# Substitutions in a nanobody against a UPF0033 domain protein

The target was a UPF0033 domain-containing protein from the archaeal family Thermoproteaceae, and the sequence used may be one domain of it. Its site was a mostly helical surface that mixed hydrophobic and charged side chains.

Target sequence: MEIIDVSGQQCPDPLKNVASVLANAPSGARFKIITDDYVCYMMLRRLMALNDVKILEADEGGPYTLVVEK

Starting nanobody (VHH): EVQLVESGGGLVQPGGSLTLSCAASGFTGIILSMAWYRQAPGKKRELVAGIAIVGGTKYMDSVKGRFTISRDNAKNSVYLQMNSLRAEDTAVYYCATELFSGGRPLFVWGQGTLVTVSS

Numbering runs sequentially along each chain and follows no antibody scheme. At the start, the binder's CDR1 loop lay against target Pro12, Lys16, Met43 and Leu50, while CDR2 met Ala19, Ala23, Leu50 and Asn51. CDR3 covered target Cys11, Pro12, Leu15, Val39, Met43 and Arg46.

All structures and binding outcomes here were computed rather than measured. Each mutant was compared with the parent sequence, meaning the best design up to that point.

## I53W+E98R

Binder Ile53 in CDR2 rested on target Ala19, and Glu98 in CDR3 formed a salt bridge with target Arg46. When they became tryptophan and arginine, predicted binding was much weaker. No reliable pose emerged. Arginine may have repelled Arg46, and tryptophan may have been too bulky, but the two effects could not be separated.

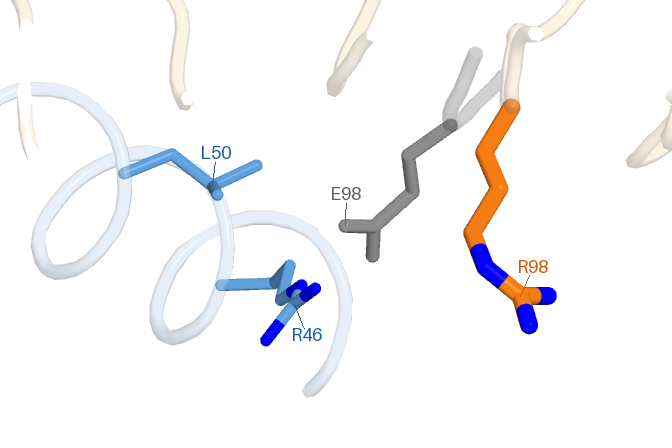
E98R beside target Arg46 and Leu50, with the old side chain in gray, the new one in orange and target residues in blue. Each close-up shows one of several predicted models, with close polar atoms joined by dashes; the description keeps to bonds found in a majority of the models.

## G29Q

Glutamine replaced binder Gly29, a CDR1 residue that only grazed target Pro12 and Lys16. The modelled interaction got weaker, and the binder could not be placed with confidence. Glycine allows backbone angles that other residues resist, so the loop may have needed that freedom.

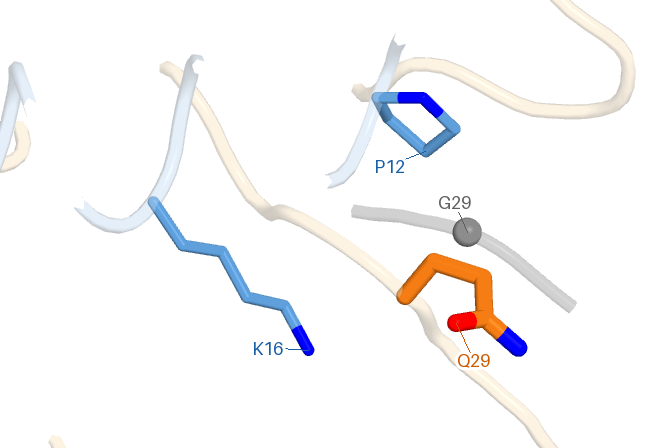
G29Q with target Pro12 and Lys16.

## E98S

This mutant changed binder Glu98 alone, putting serine in place of the salt-bridge partner of target Arg46. Predicted binding was weaker. The pose was uncertain, but serine is short and neutral, so loss of the charge pair was a likely cause.

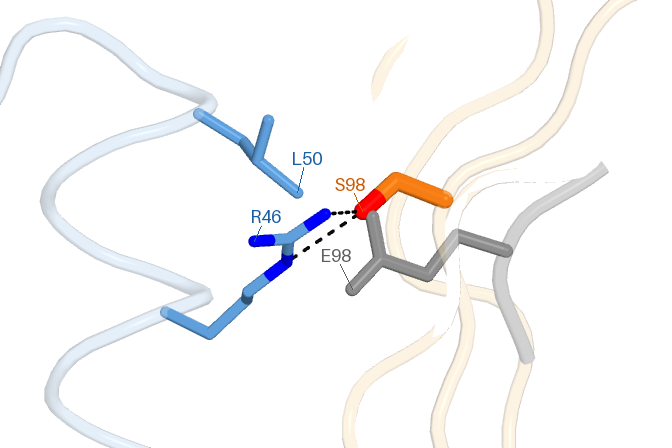
E98S with target Arg46 and Leu50.

## L32Y

Binder Leu32, which lay against target Met43 and Leu50 from CDR1, became tyrosine. The substitution weakened the modelled interaction and left no dependable picture of the contacts. A larger, rigid ring with a polar tip probably suited this hydrophobic patch less well than leucine did.

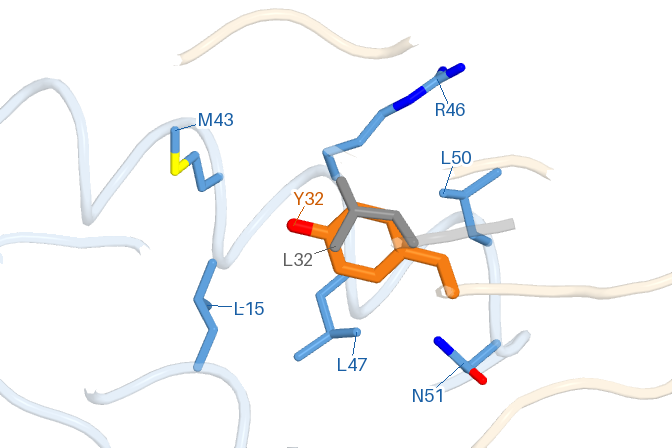
L32Y among target Leu15, Met43, Arg46, Leu47, Leu50 and Asn51.

## G103D

In CDR3, binder Gly103 made a glancing contact with target Val39. With aspartate there, predicted binding was weaker, and the complex had no well-defined arrangement. A charge next to a hydrophobic residue could have been costly, as could a stiffer loop.

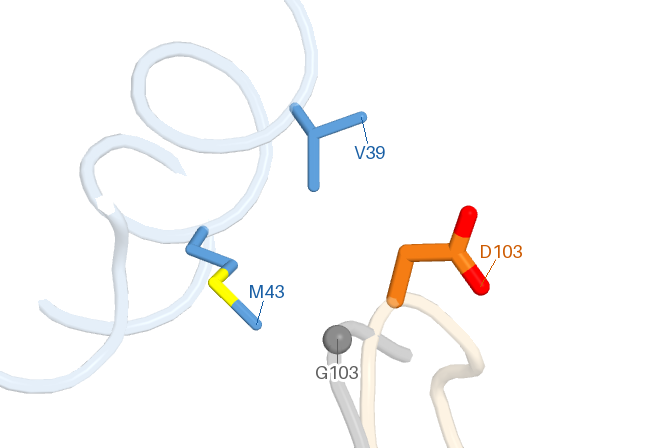
G103D near target Val39 and Met43.

## P105R

Arginine took the place of binder Pro105, whose ring sat on target Met43. The modelled interaction got far weaker, with no trustworthy pose. Proline both restrains the backbone and offers a compact nonpolar surface, and a flexible, charged residue plausibly cost CDR3 both features.

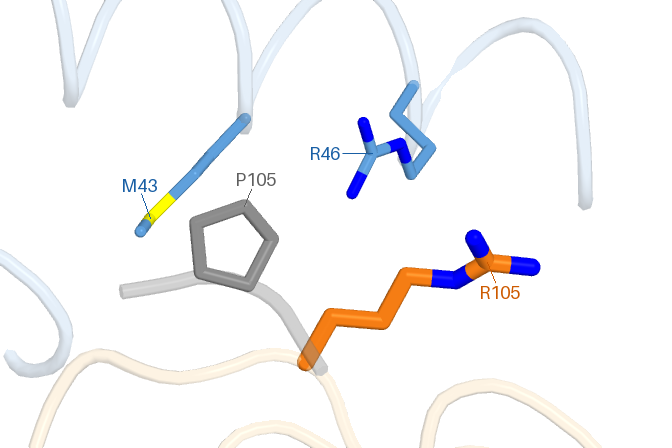
P105R with target Met43 and Arg46.

## G29Y

Binder Gly29, at the fringe of target Pro12 and Lys16, was changed this time to tyrosine. Predicted binding came out weaker, and the new contacts could not be established. Since glutamine and tyrosine both fared poorly, the position may have lacked room for a large side chain or depended on glycine's flexibility.

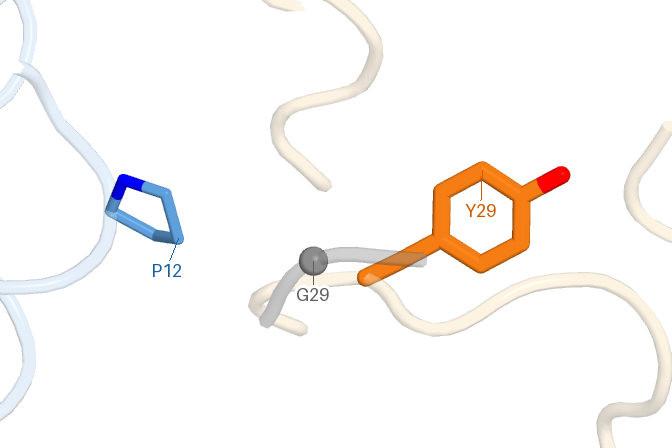
G29Y laid onto the parent sequence's pose, near target Pro12.

## F100M

Binder Phe100 in CDR3 nestled among target Cys11, Pro12, Leu15, Val39 and Met43. Exchanging it for methionine made the modelled interaction weaker and the pose uncertain. Methionine is also hydrophobic, which suggested that the broad, flat shape of the ring mattered too.

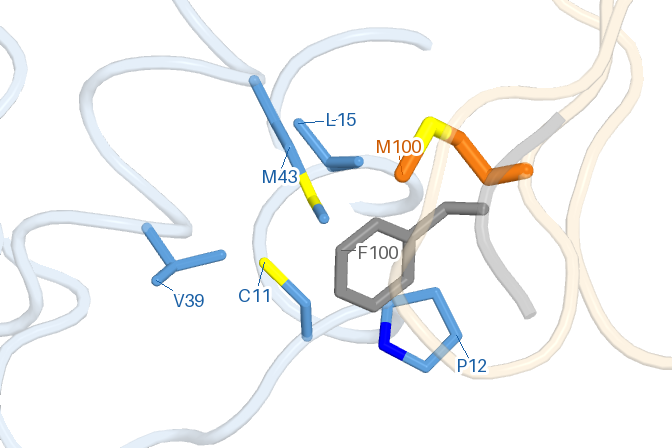
F100M among target Cys11, Pro12, Leu15, Val39 and Met43.

## G56K

Lysine replaced binder Gly56, a CDR2 residue that scarcely reached target Asn51. Predicted binding was much stronger.

Lys56 lay against target Asn51 and Asp52 and formed a salt bridge with the latter. Nearby, binder Val54 gained a contact with target Leu22. The long, positive side chain probably helped by reaching a negative charge that glycine had left unpaired. This mutant became the parent sequence.

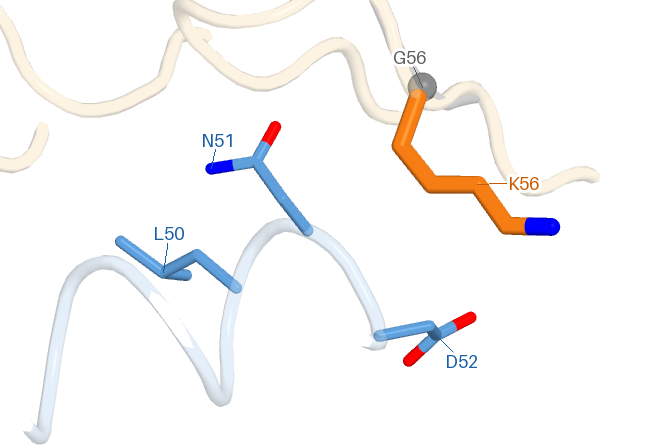
G56K with target Leu50, Asn51 and Asp52.

## S33G

Binder Ser33 in CDR1, in contact with target Leu50, was trimmed to glycine. The modelled interaction became much weaker, and no convincing pose was found. Removing the side chain may have taken away support for Leu50, loosened the end of the loop, or both.

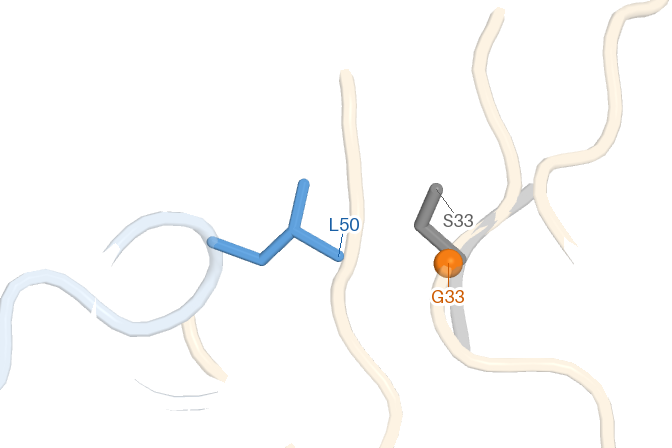
S33G beside target Leu50.

## F100Y

Tyrosine added a hydroxyl to binder Phe100, the ring surrounded by target Cys11, Pro12, Leu15, Val39 and Met43. Predicted binding weakened. Tyr100 lost the contact with Leu15 while keeping the others, perhaps because the ring shifted to accommodate a polar group in nonpolar surroundings. Together with F100M, this pointed to a preference for a plain aromatic ring.

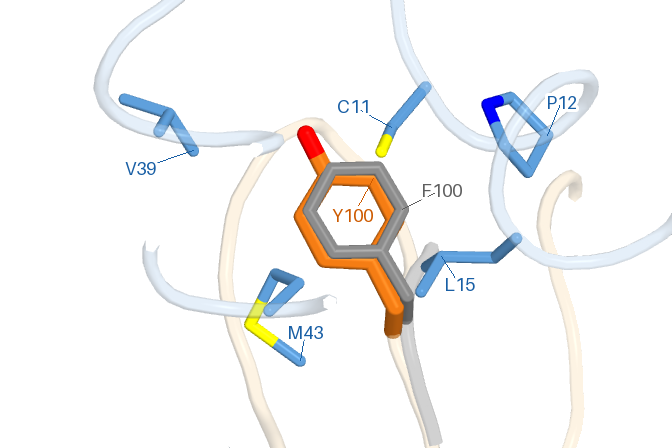
F100Y among target Cys11, Pro12, Leu15, Val39 and Met43.

## S33E+G55Y

Binder Ser33, on target Leu50, became glutamate, while binder Gly55, which brushed target Asn51, became tyrosine. Together they made the modelled interaction stronger.

Glu33 still rested on Leu50, and Tyr55 still only brushed Asn51, so the contacts did not explain the gain. Neither substitution was tested alone, and neither could take the credit. Both joined G56K in the parent sequence.

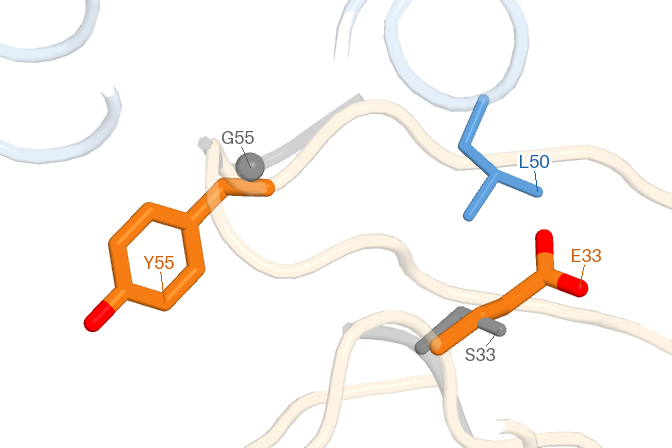
S33E+G55Y with target Leu50.

## K56G

Binder Lys56, which touched target Asn51 and paired with Asp52, was returned to glycine. The result was weaker predicted binding. The nanobody adopted a different pose, in which Gly56 made only marginal contact with target Arg46. This reversal supported the idea that the lysine helped hold CDR2 in position.

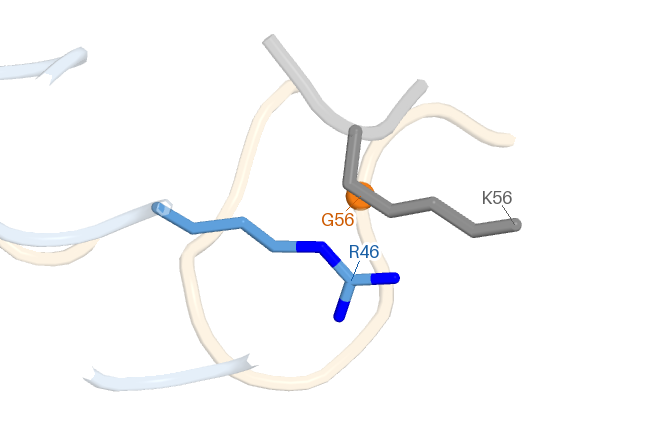
K56G near target Arg46, with the parent binder laid onto the mutant's pose.

## A52E+E98Y

Glutamate replaced binder Ala52, which sat against target Leu50, and tyrosine replaced binder Glu98, the partner of target Arg46. The modelled interaction was far weaker, and its geometry could not be trusted. One substitution put a larger, charged group at a hydrophobic contact, and the other removed the acid of a salt bridge. Either or both could have been responsible.

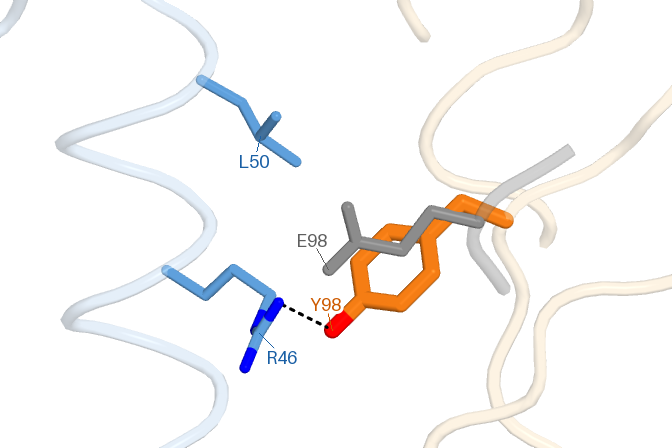
E98Y with target Arg46 and Leu50.

## V54L

Binder Val54 touched target Ala19, Leu22, Ala23 and Asn51, with a backbone hydrogen bond to Asn51. Lengthening it to leucine gave stronger predicted binding.

Leu54 kept the hydrogen bond and the contacts with Leu22, Ala23 and Asn51, but no longer met Ala19. Binder Ile53 also lost target Ala19, and binder Ile30 lost target Pro12. The gain therefore did not come from reaching more residues, although leucine may have fitted its remaining neighbors more snugly. V54L was carried into the parent sequence.

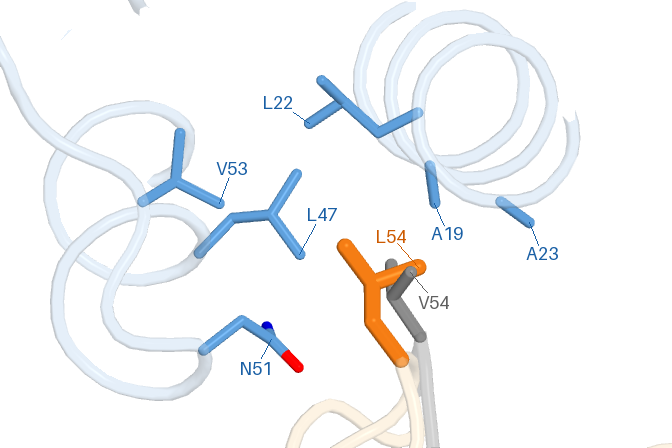
V54L among target Ala19, Leu22, Ala23, Leu47, Asn51 and Val53.

## L54Q+Y55N

Binder Leu54, lying on target Leu22, Ala23 and Asn51, became glutamine, and binder Tyr55, at the edge of Asn51, became asparagine. The modelled interaction weakened sharply, leaving no credible pose. A polar amide probably suited the Leu22 and Ala23 surface less well than valine or leucine, though loss of the tyrosine may also have contributed.

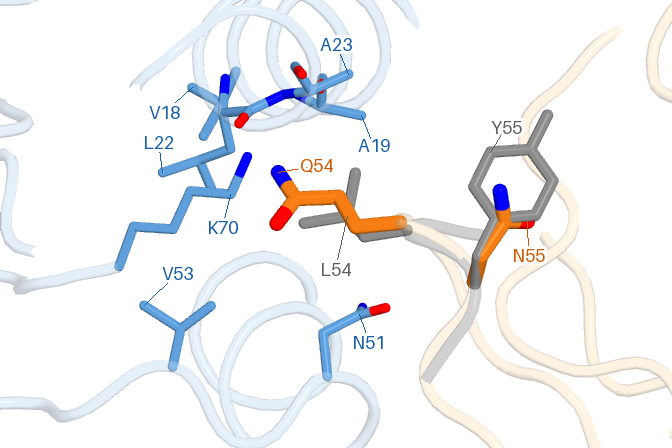
L54Q+Y55N laid onto the parent sequence's pose, with target residues including Ala19, Leu22, Ala23 and Asn51.

## A52V

Binder Ala52, whose small side chain met target Leu50, was enlarged to valine. Predicted binding was far weaker.

Val52 contacted target Asn51 instead. Binder Glu33 lost Leu50, and binder Lys56 came away from target Asn51 and Asp52. New contacts from binder Ile53 to target Ala19 and from binder Phe100 to target Arg46 did not compensate. The branched side chain seemed to act as a wedge, showing how a little extra bulk at a tight spot could disturb neighboring loops.

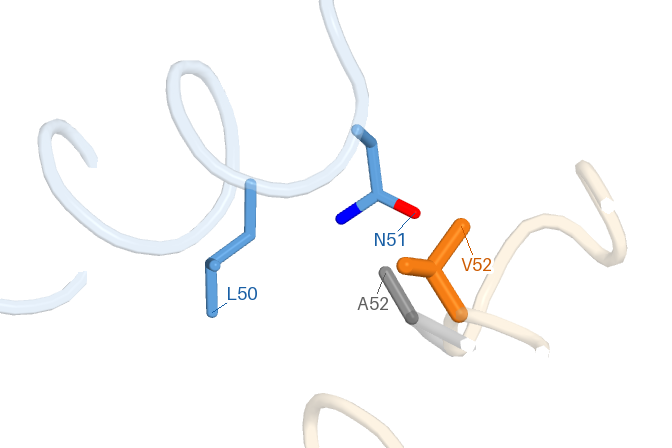
A52V with target Leu50 and Asn51.

## The resulting design

The best design carried S33E+V54L+G55Y+G56K. Its predicted binding was much stronger than that of the starting nanobody, and its interface was modelled with confidence.

Final sequence: EVQLVESGGGLVQPGGSLTLSCAASGFTGIILEMAWYRQAPGKKRELVAGIAILYKTKYMDSVKGRFTISRDNAKNSVYLQMNSLRAEDTAVYYCATELFSGGRPLFVWGQGTLVTVSS

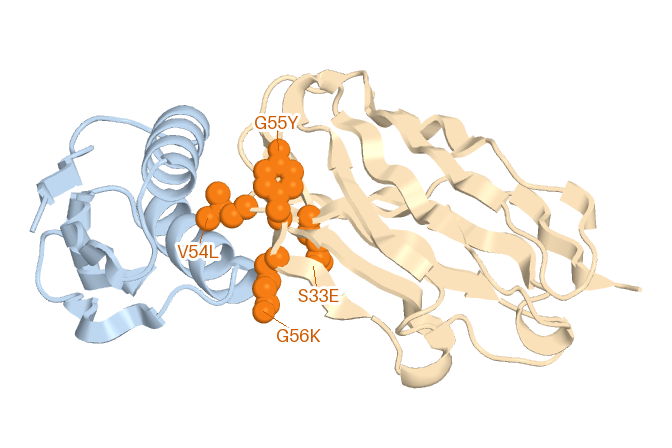
The whole final complex, with the target in pale blue, the binder in pale orange and the side chains that differ from the start as orange spheres.

## What this target wants from a binder

The predictions favored hydrophobic packing supported by complementary charges. Binder Phe100 supplied a nonpolar aromatic ring for the patch around target Pro12, Leu15, Val39 and Met43, with binder Pro105 also on Met43 and binder Ile30 on Leu15 and Lys16. Leucine at binder position 54 suited target Leu22 and Ala23. The preferred charges were glutamate at binder position 98, facing target Arg46, and lysine at position 56, facing target Asp52.

Around target Leu50, the models favored a small alanine at binder position 52 and a side chain of some kind at position 33. Glu33 and Tyr55 were supported only as a pair.

The predictions argued against extra bulk at binder positions 32 and 52, against methionine or tyrosine at 100, and against removing either salt bridge. Polar replacements at 54 and 55 were disfavored together. Binder Gly29, Gly103 and Pro105 did better than every replacement tried, possibly because they shaped the loops that presented the contacts.